Engineer: The target is secoisolariciresinol dehydrogenase from Fabaceae, possibly one domain of it: MASVSAVSAFVKRLEGKVAIITGGASGLGAATARLFSKHGAKVVIADIQDDLGLSVAKDLESASYVHCDVTKEEDVENAVNTTVSKHGKLDIMLNNAGISDKIKTSILDKTTTSLILRE

The starting nanobody, numbered sequentially along its chain, is: DVQLQESGGGSVQAGGSLTLSCTASGLNFRYSFMGWYRQAPGKERELIATILLGDLIRYKDSVQGRFIITRDNTGDNTKSTVTLQMNRLKPEDTAVYYCNTEDVFTLEETWGQGTRVTVSS

Modelled complex:
Amino acid sequence: MASVSAVSAFVKRLEGKVAIITGGASGLGAATARLFSKHGAKVVIADIQDDLGLSVAKDLESASYVHCDVTKEEDVENAVNTTVSKHGKLDIMLNNAGISDKIKTSILDKTTTSLILRE
Amino acid sequence: DVQLQESGGGSVQAGGSLTLSCTASGLNFRYSFMGWYRQAPGKERELIATILLGDLIRYKDSVQGRFIITRDNTGDNTKSTVTLQMNRLKPEDTAVYYCNTEDVFTLEETWGQGTRVTVSS
Repeated sequence: MASVSAVSAFVKRLEGKVAIITGGASGLGAATARLFSKHGAKVVIADIQDDLGLSVAKDLESASYVHCDVTKEEDVENAVNTTVSKHGKLDIMLNNAGISDKIKTSILDKTTTSLILRE
Repeated sequence: DVQLQESGGGSVQAGGSLTLSCTASGLNFRYSFMGWYRQAPGKERELIATILLGDLIRYKDSVQGRFIITRDNTGDNTKSTVTLQMNRLKPEDTAVYYCNTEDVFTLEETWGQGTRVTVSS
């Protein structure tokens, strides 16, 4: 990042933000995790695919993995609590865990994505 | 391949408004980070507005409250338009404005050719 202005943190679009990405171990979730990390976010990958999720997290500079079945409220609560304990806050929750293509498409709709932005 | 077409630049007096458009073909903008950059004479190119997945929007402080970025995802999924409405323009807003997209899956960036905006006193 030496080519960007040091006087503007805005260049990394997510600098200092803390995000949970559900379904982040593969597909669109993993791709989003990589792009979020590229833009300065601290990313928590929340998925049931432990080996894949750990691998994605290991490849990223400021990422970690938590096992999370989004159909279980206690798992979602644990993911949030772990994130806040580790990073002191939660800014963004991307609800990307798709069970089917219809669910995955709905998560990407404007209304679904408005639920992922927390400041 | 993705191609970006910017339009809407021109000359305006201070206090005026302009609307820039960026149209992409071969791309569904729902899977792209989009940004507007500008480059004033003798300055480095700077990011001024960005729209991320799910309409997460951020602005550079110097344009916050005056510029509005929007994305139109209606209609044909093979074409998308991102708009930058620029209000209460100032002479320091004079620059070449570029649209930029970054694909979520490939991480590749695409740049428009630029559109010139001139704001006179």

Analyst: All structures and binding outcomes here are computed, and none is backed by experiment.

Engineer: Is the Y31→W/L52→R/L53→F variant predicted to gain or lose affinity relative to the start?

Analyst: It loses predicted affinity. The swaps enlarge an aromatic ring in CDR1 and replace two CDR2 leucines with a positive charge and another ring. Neither design has a reliable position on the target, so contacts cannot explain the loss.

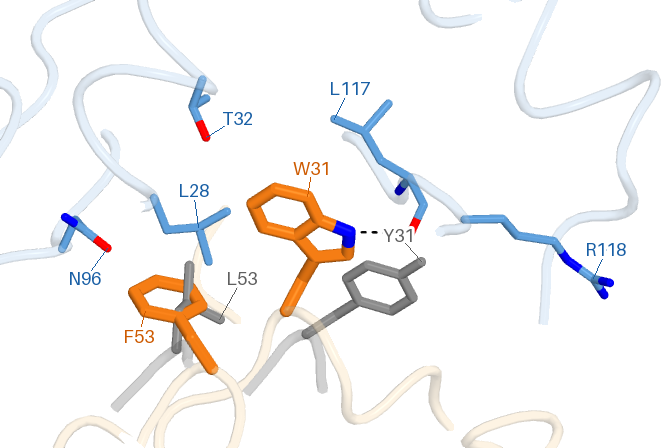
Binder swaps L53→F and Y31→W near target L28, T32, N96, L117 and R118, with old side chains gray, new ones orange and target residues blue. Dashes in these pictures mark polar contacts in a single prediction; the text counts only contacts that most of the models share.

Engineer: Does T50→I/Y59→H make the starting design a better or a worse binder?

Analyst: A worse one, by prediction. In CDR2, a hydroxyl gives way to hydrocarbon and a phenol to an imidazole, and the binder still finds no convincing placement.

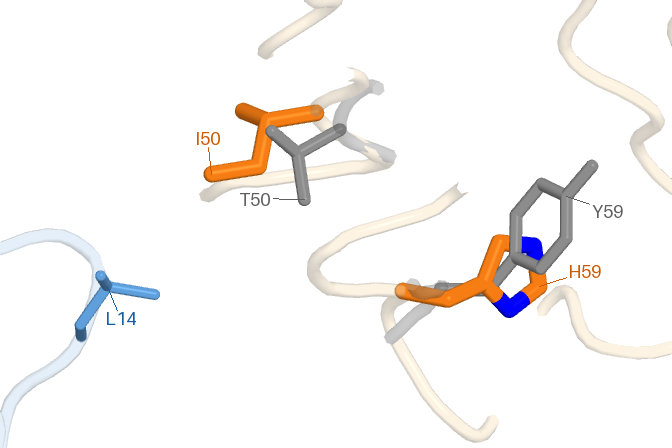
Binder swaps T50→I and Y59→H, with target L14.

Engineer: Could F33→Y cost the binder some grip?

Analyst: Yes, the modelled grip loosens. The swap only adds a hydroxyl to a CDR1 ring, but without a trustworthy pose the reason stays open.

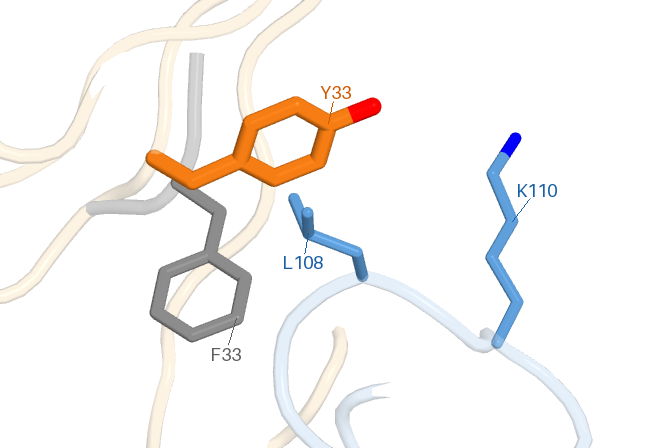
Binder swap F33→Y, with target L108 and K110.

Engineer: Does affinity rise or fall with Y59→L/E102→Q?

Analyst: It is predicted to fall. CDR2 loses an aromatic ring and CDR3 a negative charge. The docking remains too uncertain to show which matters.

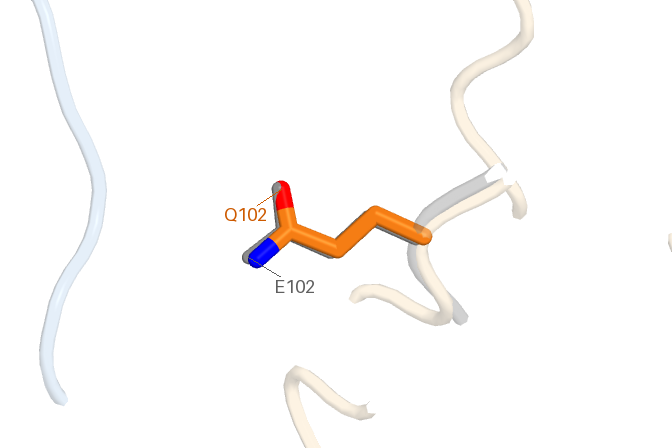
Binder swap E102→Q, with no target residue close enough to draw.

Engineer: Is the binder better or worse with E102→L alone?

Analyst: It is computed to be worse. Leucine is less favored than glutamate at this CDR3 position, though there are no dependable contacts to say why.

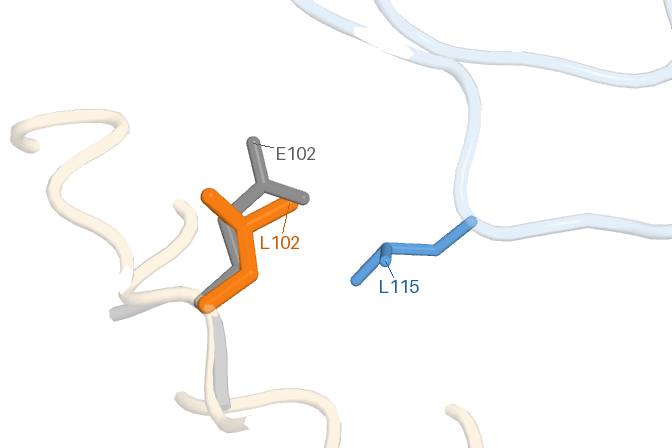
Binder swap E102→L, with target L115.

Engineer: Might F33→K/G54→R/Y59→N weaken its hold?

Analyst: Yes, the predicted hold weakens. Two aromatic rings and a flexible glycine go, and two positive charges arrive. No clear binding mode emerges to interpret, and the start remains the current lead.

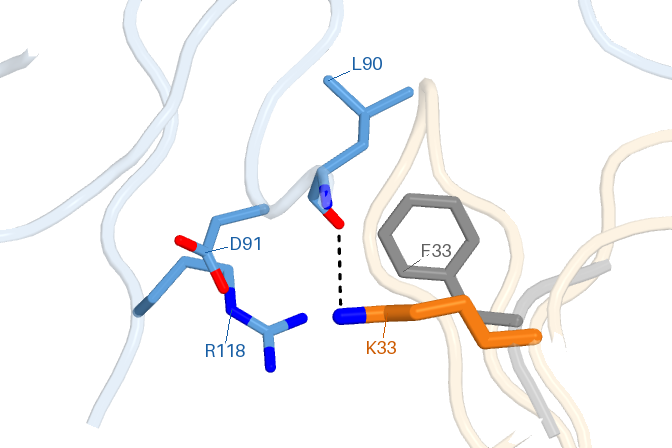
Binder swap F33→K, with target L90, D91 and R118.

Engineer: Does L52→V/L53→V gain or lose affinity?

Analyst: It gains predicted affinity and becomes the current lead. The binder now takes a credible pose, with its V52 against target R13 and its V53 against target F36. Valine is shorter than leucine and branches nearer the backbone, which may help CDR2 sit against this surface. The swaps come together, so neither gets sole credit.

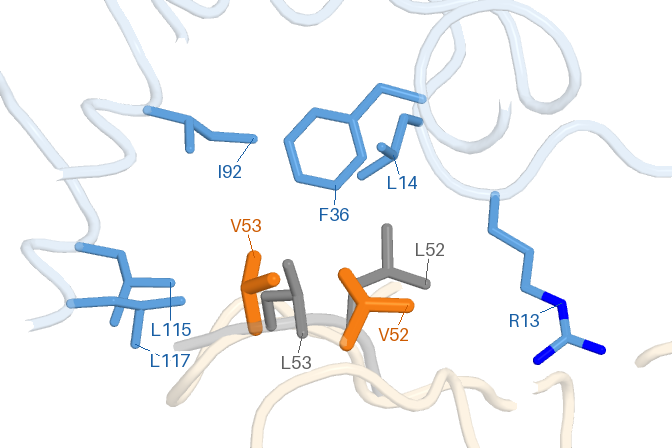
Binder swaps L52→V and L53→V, with target R13, L14, F36, I92, L115 and L117.

Engineer: On that new lead, does E102→Y/V104→L give a better or a worse binder?

Analyst: A far worse one in the prediction. In the lead, binder E102 forms a salt bridge with target K38, hydrogen-bonds to H39 and rests against L35 and H39. Binder V104 also touches target L35. The variant has no reliable pose, perhaps because it removes the charge pair and adds bulk against a target helix.

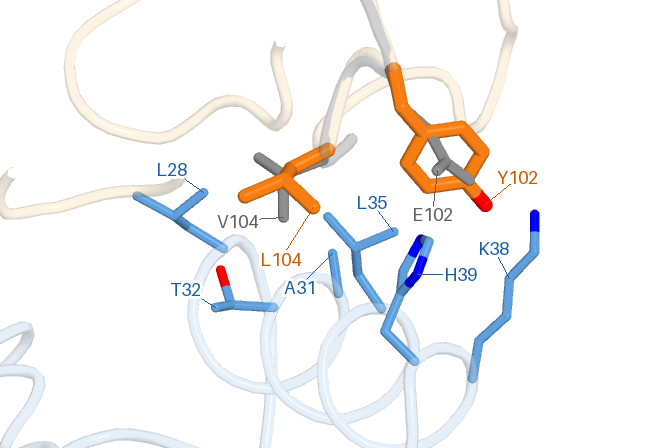
Binder swaps E102→Y and V104→L, with target L28, A31, T32, L35, K38 and H39.

Engineer: Could L56→I/R58→E/E102→L cost some grip?

Analyst: Yes, the modelled grip loosens greatly. In the lead, binder L56 lies against target K17 and I92, while binder R58 leans on target R13 and hydrogen-bonds to the backbone of K12. The step reshapes the first, reverses the charge of the second and removes the acid paired with target K38. The placement becomes uncertain, and any of the three could contribute.

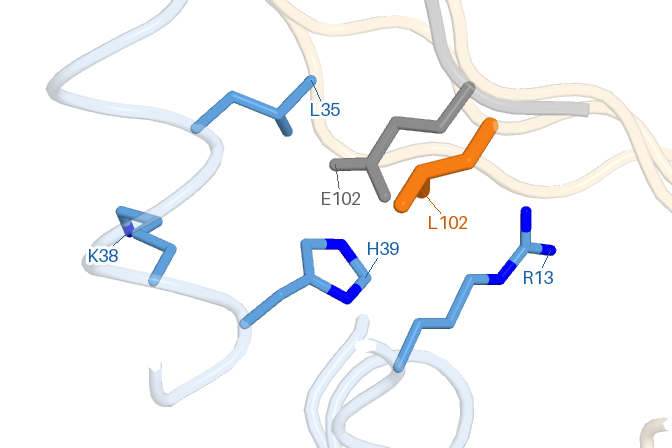
Binder swap E102→L, with target R13, L35, K38 and H39.

Engineer: Which way does affinity move with M34→E/E102→S?

Analyst: Predicted affinity drops sharply, and no convincing pose remains. Binder M34 only grazes target R13 in the lead. That position usually faces a nanobody's core, where a charge could be disruptive. Serine at binder position 102 is polar, but short and neutral, so it cannot replace the salt bridge to target K38.

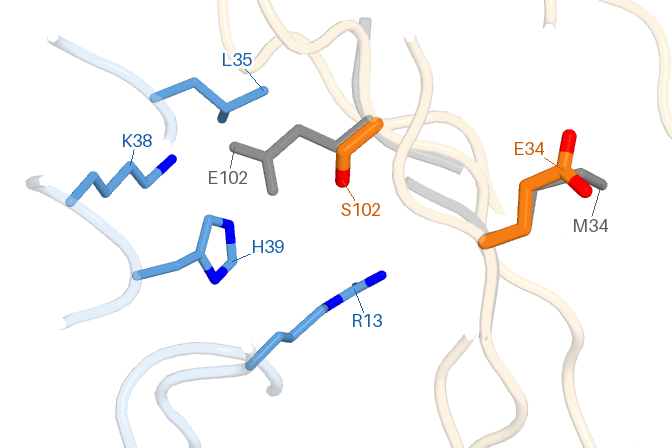
Binder swaps E102→S and M34→E, with target R13, L35, K38 and H39.

Engineer: Does T50→K/R58→M improve the binder or worsen it?

Analyst: It is expected to bind far worse. The lead's T50 touches and hydrogen-bonds to target R13, so lysine there would plausibly put like charges together. Methionine also cannot make the side-chain hydrogen bond that binder R58 offers the target's K12 backbone. The variant cannot be placed with confidence, so both reasons are inferences.

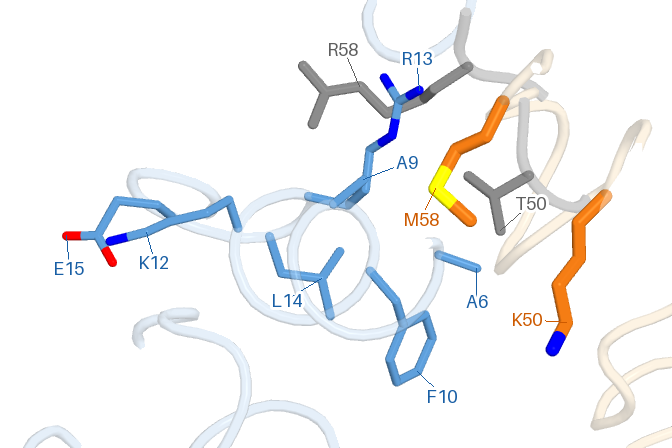
Binder swaps R58→M and T50→K, with target residues including K12, R13, L14 and E15.

Engineer: Could R30→K/N100→K loosen the grip?

Analyst: Yes, severely, according to the prediction. The lead's R30 hydrogen-bonds to the backbone of target R118, and its N100 to target R13. The variant lacks a dependable pose. Another lysine near target R13 suggests repulsion again, although the swap at binder position 30 may share the blame.

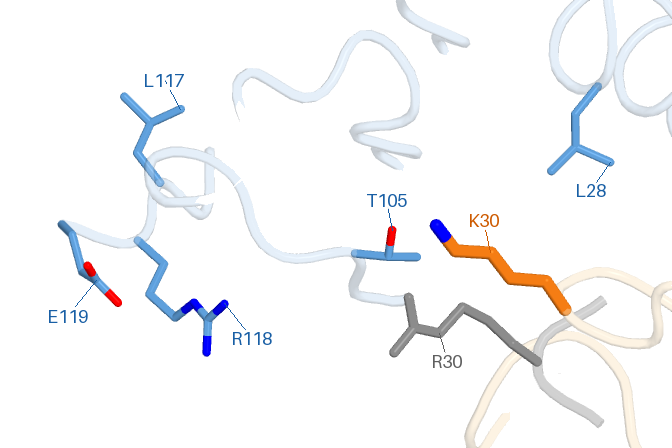
Binder swap R30→K, with target L28, T105, L117, R118 and E119.

Engineer: Does L56→F gain or lose affinity against the current lead?

Analyst: It gains computed affinity and is carried forward. Phenylalanine keeps leucine's contacts with target K17 and I92 and also reaches L14 and S114. The larger ring seems to cover this partly hydrophobic patch better, even though binder V52 and R58 stop packing against target R13.

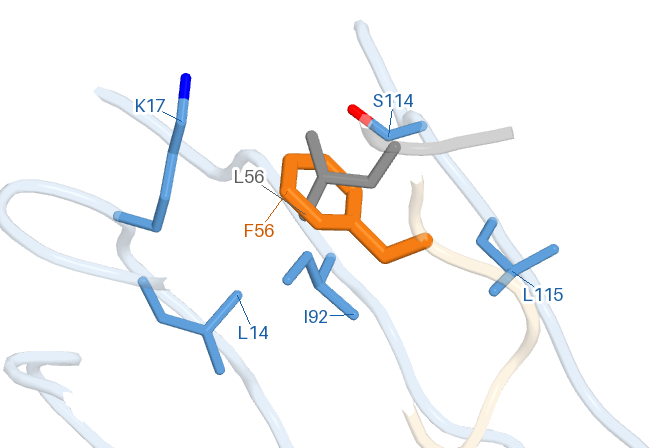
Binder swap L56→F, with target L14, K17, I92, S114 and L115.

Engineer: Is the binder better or worse after D55→N/R58→Y/N100→D?

Analyst: Better, by prediction, and this becomes the current lead, with a shifted pose. Before the step, binder R58 hydrogen-bonds to the backbone of target R13 and E15, but lies against the similarly charged K17. Tyrosine instead rests on target V11 and R13. At binder position 100, a hydrogen bond to target R13 becomes a salt bridge, and binder E109 pairs with that arginine too.

Binder N55 brushes target R118 and E119, where the aspartate has no steady contact, and binder F56 leaves target S114. Better charge matching is a plausible reason for the gain, but no swap is isolated.

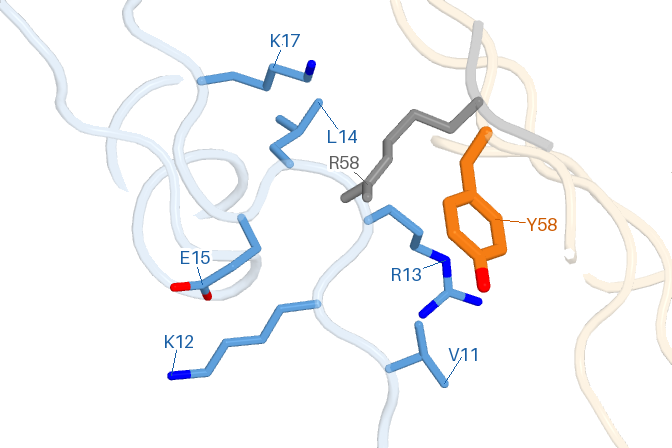
Binder swap R58→Y, with target V11, K12, R13, L14, E15 and K17.

Engineer: Might R30→K/F33→H cost some of its hold?

Analyst: Yes, the predicted hold is far weaker, and the pose is no longer reliable. In the lead, binder R30 only skims target E119, whereas binder F33 nestles among target R13, L14, L35, F36 and H39. A smaller, more polar histidine probably suits that largely hydrophobic site poorly, though this step does not separate the two swaps.

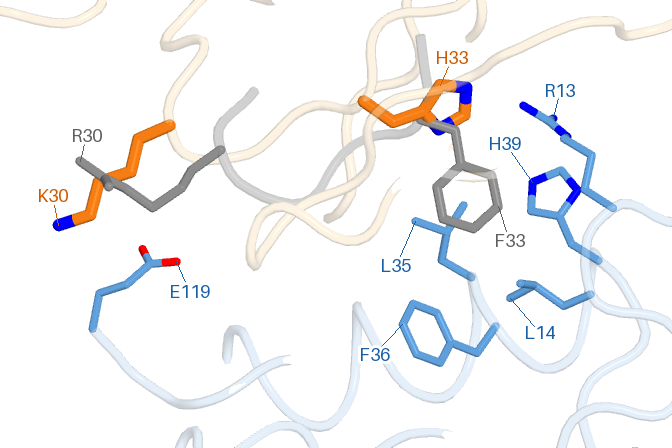
Binder swaps F33→H and R30→K, with target R13, L14, L35, F36, H39 and E119.

Engineer: Does G54→E/D100→S raise or lower affinity?

Analyst: It raises predicted affinity and becomes the current lead. At binder position 54, a glancing contact with target R118 becomes a backbone hydrogen bond. Binder S100 has no steady contact, so that position's salt bridge to target R13 goes, as does the hydrogen bond from binder T50. Meanwhile, binder E44 gains packing against target V7 and S8, and binder F56 against target F36. These scattered gains may outweigh the losses.

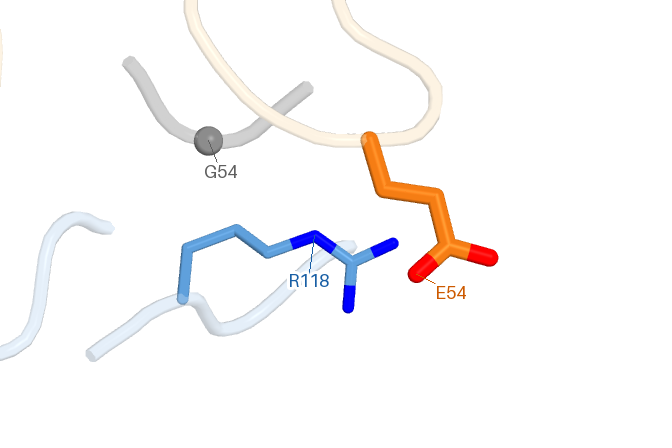
Binder swap G54→E, with target R118.

Engineer: Does Y58→Q/L107→I make a better or a worse binder?

Analyst: A far worse one, as modelled. Binder Q58 hardly reaches target R13, where tyrosine covers both V11 and R13. Binder I107 keeps the contact with target L35 and the backbone hydrogen bond to K38, and adds packing against R34 and K38. Binder Y31 and T50 gain hydrogen bonds to target N96 and R13 respectively, and binder N55 meets target I116.

However, binder E44 loses target A6 and S8, and binder R45 loses its backbone pairing with target A6. The lost ring and framework contacts may matter more than everything gained.

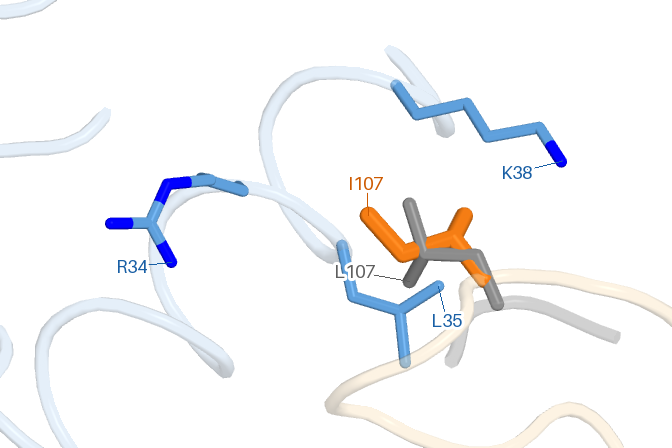
Binder swap L107→I, with target R34, L35 and K38.

Engineer: Which design is best overall?

Analyst: The one carrying L52→V/L53→V/G54→E/D55→N/L56→F/R58→Y/N100→S. It has a confidently modelled interface and is predicted to bind far better than the start. Its sequence is: DVQLQESGGGSVQAGGSLTLSCTASGLNFRYSFMGWYRQAPGKERELIATIVVENFIYYKDSVQGRFIITRDNTGDNTKSTVTLQMNRLKPEDTAVYYCSTEDVFTLEETWGQGTRVTVSS

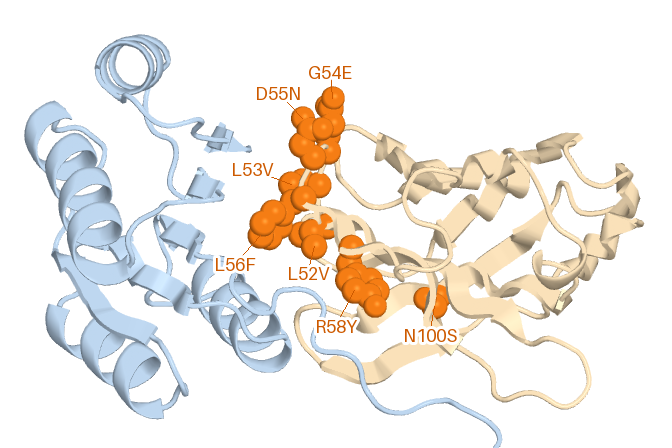
The whole final complex, with the target pale blue, the binder pale orange and side chains that differ from the start as orange spheres.

Engineer: What does this target want from a binder?

Analyst: The predictions favor aromatic and hydrophobic packing, with acids facing the target's basic residues. Phenylalanine at binder position 33 sits among target L14, L35, F36 and H39, phenylalanine at 56 covers target L14, K17, F36 and I92, and tyrosine at 58 lies over target V11 and R13. Compact valines are favored as a pair at 52 and 53. Binder Y31, V104, F105 and L107 line the target helix carrying L28 and L35, while framework Y37, E44, R45 and L47 hold the target's N-terminal stretch.

Binder E102 pairs with target R13 and K38 and hydrogen-bonds to H39, and every step replacing it fares worse. Binder E109 also pairs with target R13, whereas position 100 can do without an acid, at least alongside E54.

The predictions disfavor losing the binder's E102, adding lysine near target R13 at binder positions 50 or 100, and making the side chains at 33 or 58 more polar than these rings. Much of that evidence comes from combined swaps. The single swaps support phenylalanine at 56 and, without a reliable pose to explain them, phenylalanine at 33 and glutamate at 102.